The target was the self-protective colicin-like immunity protein from Bacteroidales.

Target sequence: MASLDELIRQDEEENQQELAFIRSQIPADMKEFFSDSDILYIMDAIVDYYYSSGILEGDDEEVDIDMEKVADYVCKQAKKDNVGTFDPQDVFFIVQADLDYQEQNL

Starting nanobody, numbered sequentially along its chain: QLQLVESGGGLVQAGGSLRLSCTASGSTQLMGWFRQGPGKEREFVAYIDTNLGRAYYADSVKGRFTISRDNAKNTLYLQMNSLKSEDTAVYYCAAWFIEGGKIKKVWGKGTRVTVSS

Folding the sequences together gives this model.
């Protein structure tokens, strides 16, 4: 069984790969508006939406992802957490890039 | 198609512990556990994000159950401590995928846990 330190290091490497992918996919003018810490926050907030919305807890075999709702949630959480005030349309592109990353790594 | 195989179920006395395992046939993004008690609807127990290592629990199991994952082995674990009679259920492993703008789910066949007084 892997040690706790090994598991933590694996997670950090995977986060950096996902971050790099997202930065490569978003429009060039957006790359300057979002820091690495902003994007990492958004990645976590996307997962938090899935957990808090109850979408994963149901019996349904498939559930549609409403990217606009995800983006809105992320923006509200970012303001609540004093991370920043993000434009939902910009966050929408980050959400789409994140979904694209998750599909490729199946 | 991704396949999930659970193990570790059995008979245990109240207050005891069990560890469930679920081995996936391939890489998965999110994995978790559900359970279905006698005469009850299947209910959420816990899930873990394989990338961020973040775990979420149903209120009924918080503090007693711990979910974890070994990504190298594609294996999910559920450590169940301080077991109660109401934990008696068939426990199902689940995995979630993102495909075509949808979250899709696959189930294992389940492993039975019986908690006796």
């Amino acid at each position: 069984m892997a040690s706790l330190d090994e598991l933590i290091r694996q997670d950090e490497e995977e986060n950096q790969q996902e971050l790099a992918f997202i930065r490569s996919q978003i429009p060039a003018d957006m790359k300057e508006f979002f820091s690495d810490s902003d994007i990492l926050y958004i990645m976590d907030a996307i997962v938090d939406y899935y957990y808090s919305s109850g979408i994963l807890e149901g019996d349904d075999e498939e559930v549609d992802i409403d990217m606009e709702k995800v983006a809105d949630y992320v923006c509200k959480q970012a303001k609540k957490d004093n991370v920043g005030t993000f434009d939902p349309q910009d966050v929408f592109f980050i959400v789409q890039a994140d979904l694209d990353y998750q599909e490729q790594n199946l | 198609q991704l396949q999930l195989v659970e193990s570790g179920g059995g008979l245990v006395q109240a207050g005891g512990s069990l560890r469930l395992s679920c081995t996936a046939s391939g890489s998965t993004q999110l994995m978790g556990w559900f359970r279905q008690g006698p005469g009850k609807e299947r209910e959420f127990v816990a899930y873990i994000d394989t990338n961020l290592g973040r775990a979420y629990y149903a209120d009924s199991v918080k503090g007693r159950f711990t979910i974890s994952r070994d990504n190298a082995k594609n294996t999910l674990y559920l450590q169940m401590n301080s077991l109660k009679s109401e934990d008696t259920a068939v426990y199902y492993c689940a995995a979630w995928f993102i495909e075509g703008g949808k979250i899709k789910k696959v189930w294992g066949k389940g492993t039975r846990v019986t908690v006796s007084s």

Nothing was measured in a lab: all structures were computed, and each effect was judged from the predicted interface.

Round 1 tried Q29G/K105R on the starting nanobody, the first reference. Q29 had packed against and hydrogen-bonded to target Q102, while K105 had bonded to the target backbone at G58 and E61. Predicted binding was essentially unchanged, so the reference stayed. Glycine hardly reached Q102, whereas arginine added hydrogen bonds to the backbone of target L56 and D60. The two effects may have cancelled, or both may have been small.

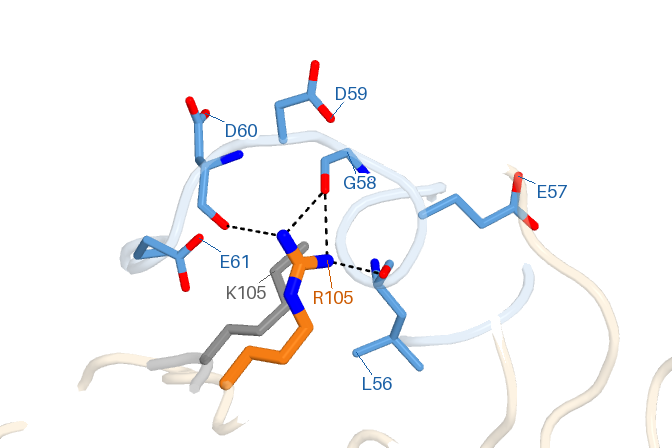
K105R beside target residues L56 to E61, with the old side chain gray, the new one orange and the target's residues blue. These views use one predicted model apiece and draw its polar contacts as dashes; the text follows the consensus of the predictions, so the two can differ.

Round 2 introduced Q29Y/E99L, replacing the glutamine bonded to target Q102 and a glutamate that only grazed target E103. The pair gave a predicted gain and became the reference. Y29 lay against target V47, Y50 and Q102, and the new leucine rested on E103. Broader aromatic packing could have helped, as could removing a negative charge near an acidic residue.

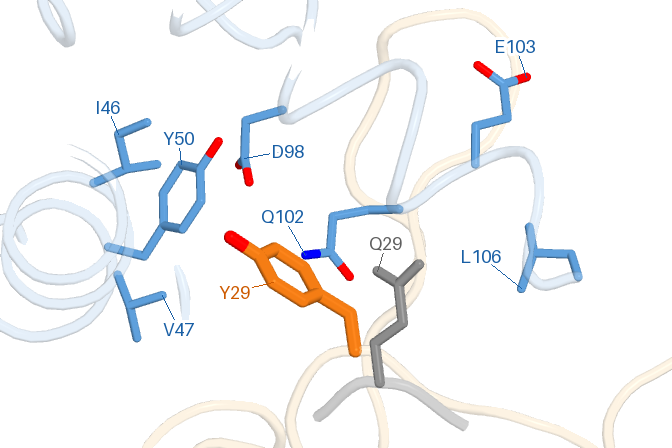
Q29Y among target V47, Y50, Q102 and their neighbors.

Round 3 tested F97Y/I103E. F97 had touched target L106, while I103 had packed against target Y50 and I65 and paired its backbone with V63. The variant was predicted to bind far worse and was dropped. It could not be placed reliably on the target, so its contacts were unknown. Putting a carboxylate into a hydrophobic site was a plausible cause, although the tyrosine may have contributed.

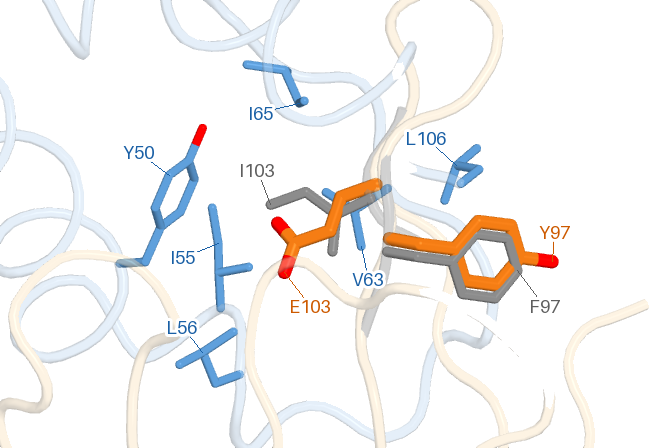
I103E and F97Y with target Y50, V63, I65 and L106.

Round 4 combined N51G/K105R. Binder N51 had hydrogen-bonded to target E18, and K105 to the backbone of target G58 and E61. This was computed to be favorable, and both substitutions were carried forward. Arginine again added bonds to target L56 and D60, while G51 only skimmed D11, E14 and N15. A guanidinium group can serve several backbone carbonyls at once, and glycine may have let the binder's loop settle, but neither was tested alone.

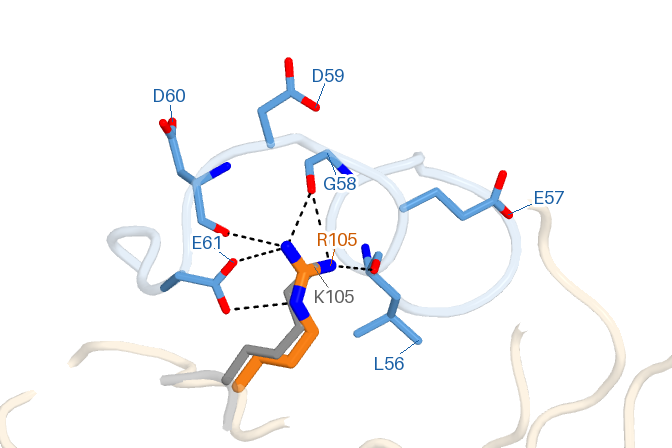
K105R alongside the target loop from L56 to E61.

Round 5 made the single substitution Y47K. The tyrosine had lain against target Y51 and L56 and hydrogen-bonded to E57. A large predicted loss followed, and the tyrosine was retained. Lysine formed a salt bridge with E57 and still contacted Y51, but no longer covered L56. Even on this acidic target, a new charge pair apparently could not replace an aromatic ring on a hydrophobic patch.

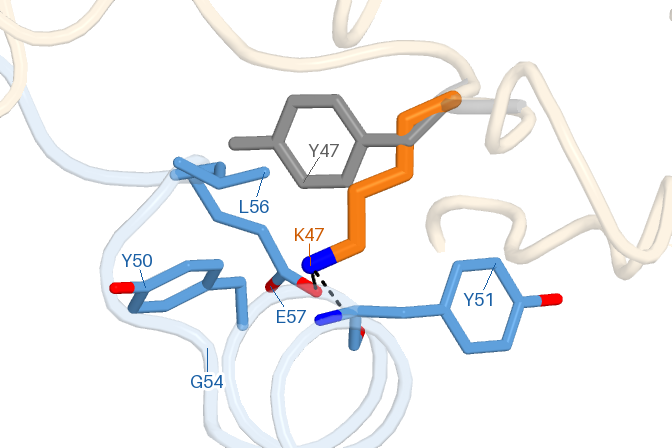
Y47K near target Y51, L56 and E57, with the old binder laid onto the new pose.

Round 6 examined K102E/R105T. K102 had run along target E62, V63 and D64, forming a salt bridge with D64, and R105 had bonded to the backbone of the adjoining target loop. The pair was predicted to destabilize the complex greatly and was rejected. E102 faced the like charges of E62 and D64, while T105 kept only the backbone pairing with target E61. Repulsion and lost hydrogen bonds probably acted together.

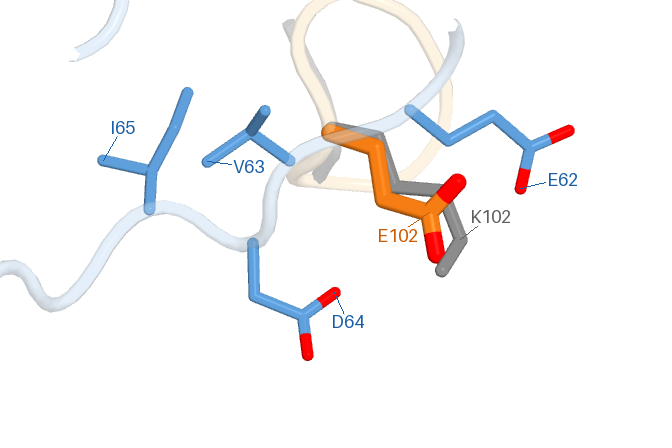
K102E opposite target E62, V63, D64 and I65.

In round 7 the substitutions were T50K/W96F. Binder T50 had scarcely met target E14, and W96 had rested on target L56. The result was computed to be unfavorable, leaving the reference in place. Lysine found no firm partner, and although phenylalanine still touched L56, binder L30 lost its packing against target Y51 and L56. The smaller ring may have supported this cluster less well, or the lysine may have disturbed it.

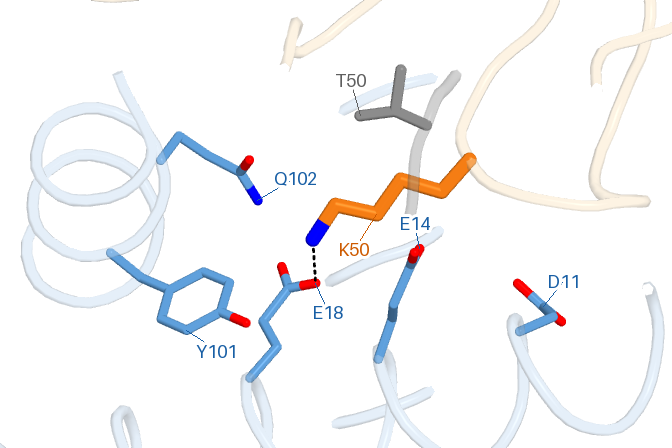
T50K with target D11, E14, E18 and Q102.

Round 8 paired F97Y/K102D, altering the ring on target L106 and the lysine bridged to target D64. The design was predicted to bind worse and was set aside. Y97 preserved the L106 contact, but D102 sat close to the carboxylates of target E62 and D64. As in round 6, an acid at binder position 102 accompanied a loss, making charge repulsion the likeliest explanation.

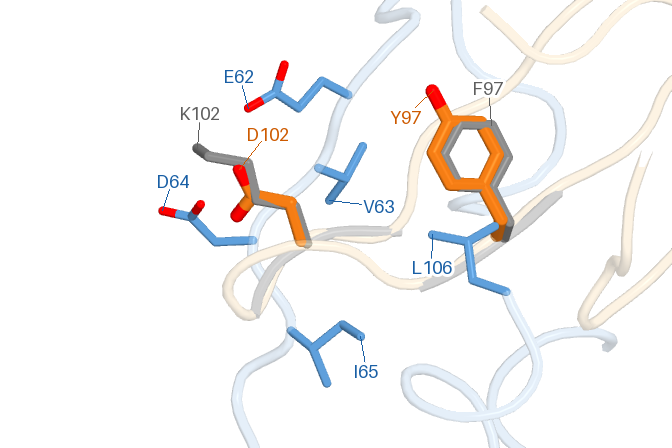
K102D and F97Y with target E62 to I65 and L106.

Round 9 turned to G100N/G101F. These glycines had made backbone hydrogen bonds to target E103 and I65, respectively. The computed effect was neutral, and neither substitution was kept. Both bonds survived, as was reasonable for interactions that need no side chain. F101 added packing against target M67 and L99, but binder I98 lost contact with I65, perhaps offsetting the extra surface.

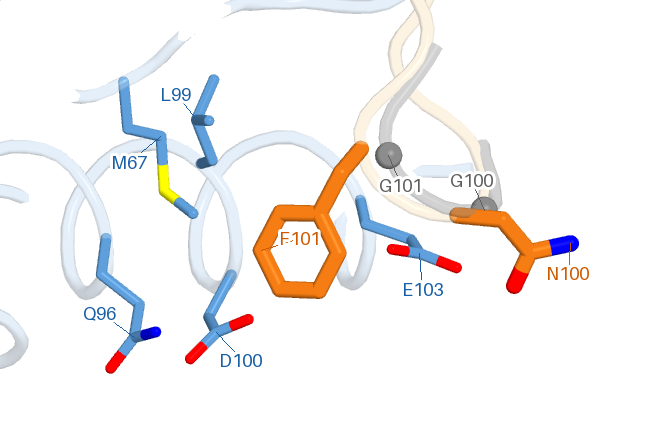
G101F and G100N near target M67, L99 and E103.

Round 10 tried Y56R/W96F. Binder Y56 had leaned on target Y51, and W96 on target L56. The predicted loss was large, so the reference stood. R56 still touched Y51 and gained a salt bridge with target D48, and F96 stayed on L56. However, binder L30 left Y51, and binder Y47 lost its hydrogen bond to target E57. Reducing aromatic surface at both positions may have loosened the patch more than a salt bridge could repay.

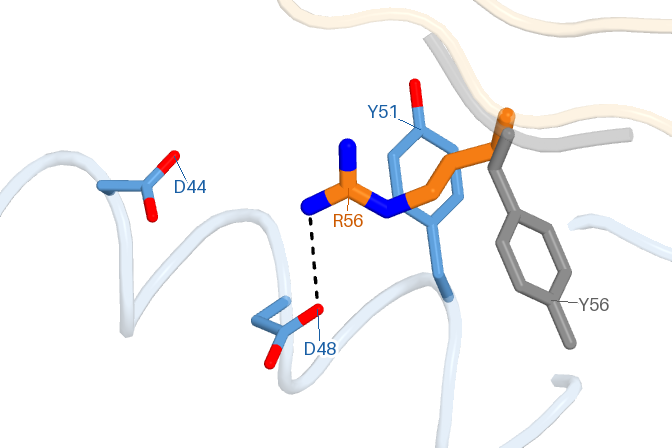
Y56R beside target D44, D48 and Y51.

Round 11 tested G53R, at a glycine that only brushed target D11. Predicted binding hardly moved, and glycine was retained. Arginine remained just as marginal to D11 and formed no salt bridge. An opposite charge in the vicinity seemed to offer little without the geometry for pairing.

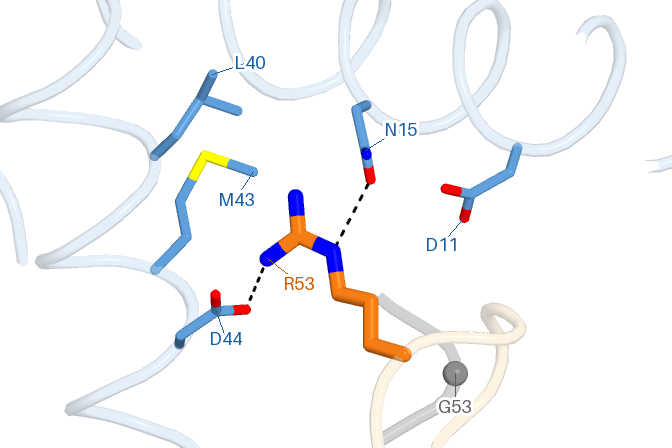
G53R with target D11, N15, M43 and D44.

Round 12 introduced D49A. The aspartate had packed against target V47, with its backbone bonded to target Y51. This substitution was predicted to stabilize the complex and entered the reference. Alanine kept the V47 contact, though not the backbone bond, and new hydrogen bonds joined binder G51 to target N15 and binder Y56 to target D48. A small nonpolar group probably suited the valine better than a carboxylate did, especially with acidic target D44 nearby.

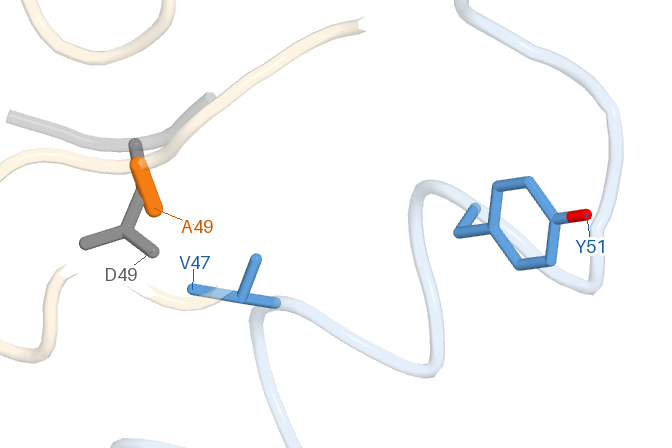
D49A next to target V47 and Y51.

Round 13 made Y56W/F97V. Y56 had contacted target V47, D48 and Y51, hydrogen-bonding to D48, while F97 had touched target L106. Neither a gain nor a loss was predicted, and the reference was unchanged. Tryptophan held on to V47 and Y51 but gave up D48, and valine made no lasting contact. This suggested that another aromatic could serve at binder position 56, and that the ring at 97 was dispensable.

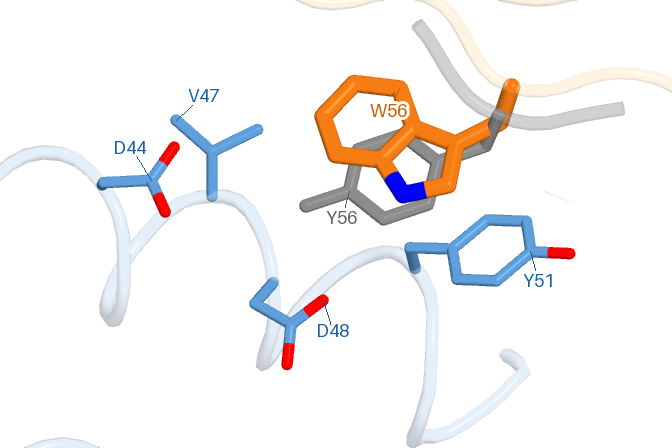
Y56W with target D44, V47, D48 and Y51.

Round 14 examined G53H/R54I. G53 had lain at the fringe of target D11, and R54 had formed a salt bridge with target D44. The pair was computed to be roughly neutral and was not adopted. Histidine packed against and hydrogen-bonded to D44, while isoleucine barely reached target Y51. Either the histidine compensated for the missing bridge, or that bridge had been worth little.

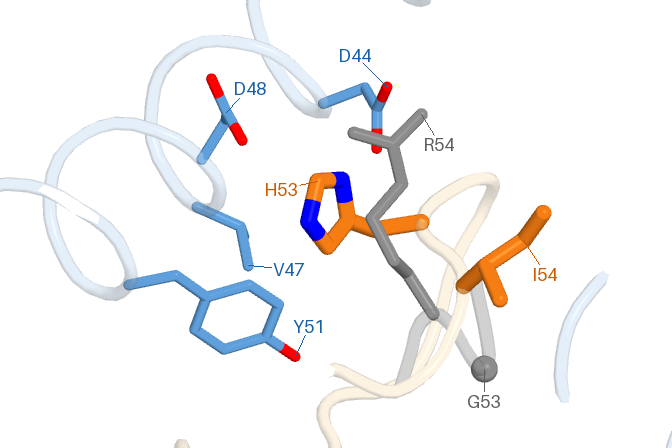
G53H and R54I near target D44, V47, D48 and Y51, with the old binder superimposed on the new pose.

Round 15 shortened two side chains with L52G/R54T. L52 had contacted target N15, M43 and D44, and R54 had paired with D44. The variant was predicted to bind about as well as the reference, which stayed. G52 only grazed target D11, and T54 made a backbone hydrogen bond to target Y51. The lost contacts may have been weak, or balanced by restored hydrogen bonds from binder Y47 to target E57 and from binder A49 to Y51.

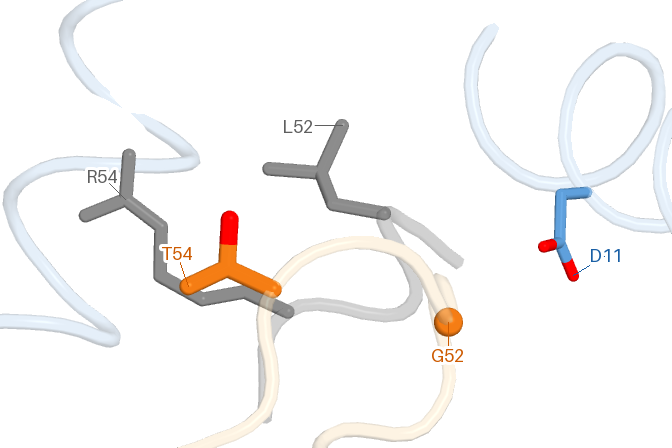
L52G and R54T with target D11, the old binder overlaid on the new pose.

Round 16 tested L52V/W96Y, changing the leucine on target N15, M43 and D44 and the tryptophan on target L56. A predicted gain made this the new reference. V52 occupied a different site, against target L4, L7 and I8, with its backbone bonded to D11. Y96 kept the L56 packing and added a hydrogen bond to that residue's backbone. The valine's more hydrophobic surroundings and the tyrosine's hydroxyl were both plausible contributors.

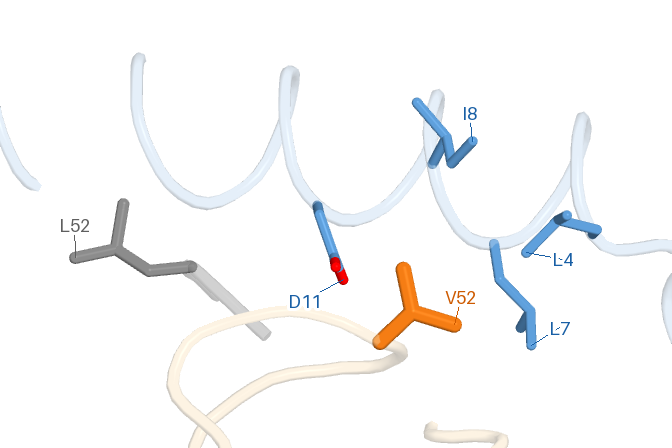
L52V near target L4, L7, I8 and D11, with the old binder laid onto the new pose.

Round 17 tried V52G/R54T. V52 had nestled against target L4, L7 and I8, while R54 had contacted target D44, V47 and Y51. The combination was computed to be unfavorable and was discarded. Glycine lost the hydrophobic contacts, threonine kept only the backbone bond to Y51, and binder T50 and G51 lost their hydrogen bonds to target D11. Since the same glycine and threonine had been tolerated in round 15, valine probably contributed more here than leucine had there.

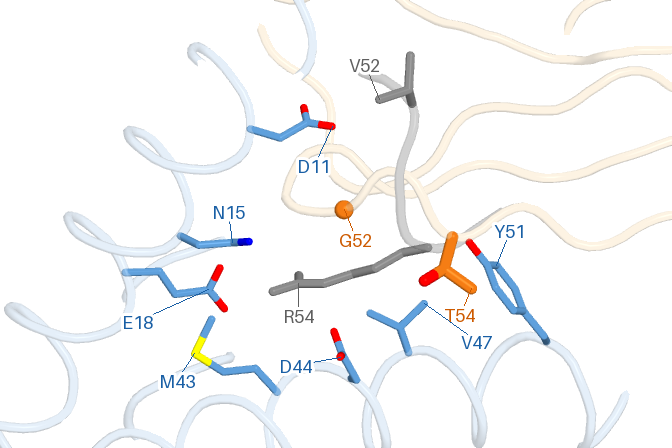
R54T and V52G with target D11, N15, D44, V47 and Y51.

Round 18 combined R54P/Y96W. R54 had bridged to target D44 and touched V47 and Y51, and Y96 had both packed against and bonded to target L56. No appreciable change was predicted, so the reference remained. Proline preserved the backbone bond to Y51, and tryptophan covered L56 without the hydrogen bond. Neither the salt bridge nor the hydroxyl appeared essential, which pointed indirectly to the valine in round 16.

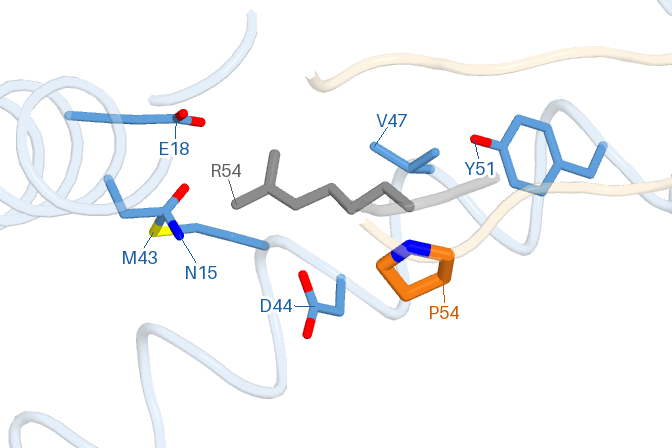
R54P near target M43, D44, V47 and Y51.

The best design overall came from round 16. It carried Q29Y/D49A/N51G/L52V/W96Y/E99L/K105R and was predicted to bind far better than the starting nanobody, with a confidently modelled interface.

Final sequence: QLQLVESGGGLVQAGGSLRLSCTASGSTYLMGWFRQGPGKEREFVAYIATGVGRAYYADSVKGRFTISRDNAKNTLYLQMNSLKSEDTAVYYCAAYFILGGKIKRVWGKGTRVTVSS

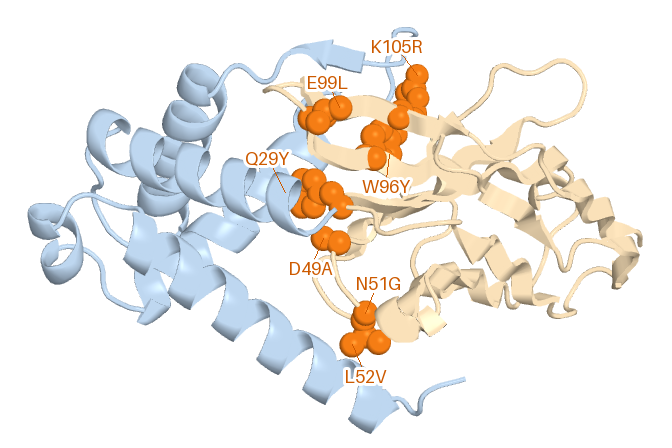
The whole final complex, with the target pale blue, the binder pale orange and the side chains that differ from the start as orange spheres.

Taken together, the predictions favored hydrophobic coverage of target V47, Y50, Y51 and L56. The binder supplied this through aromatics at 29, 47 and 56, tyrosine or tryptophan at 96, leucine at 30 and a small, uncharged alanine at 49. They also favored designs with valine at binder position 52, following a glycine and facing target L4, L7 and I8. Along target residues 56 to 65, the preferred arrangement combined backbone pairing with a binder lysine at 102 beside E62 and D64, a hydrophobic residue at 103, and arginine or lysine at 105 donating hydrogen bonds to the loop. Binder positions 53, 54, 97, 100 and 101 accepted quite different side chains.

The predictions disfavored an acid at binder position 49 and lysine in place of the ring at 47. On the less direct evidence of paired substitutions, they also argued against acids at 102 or 103, threonine at 105, arginine at 56, lysine at 50, phenylalanine at 96 and trimming V52 to glycine. Although the target was strongly acidic, positive charge seemed useful only where it had a well-placed partner and displaced no aromatic packing.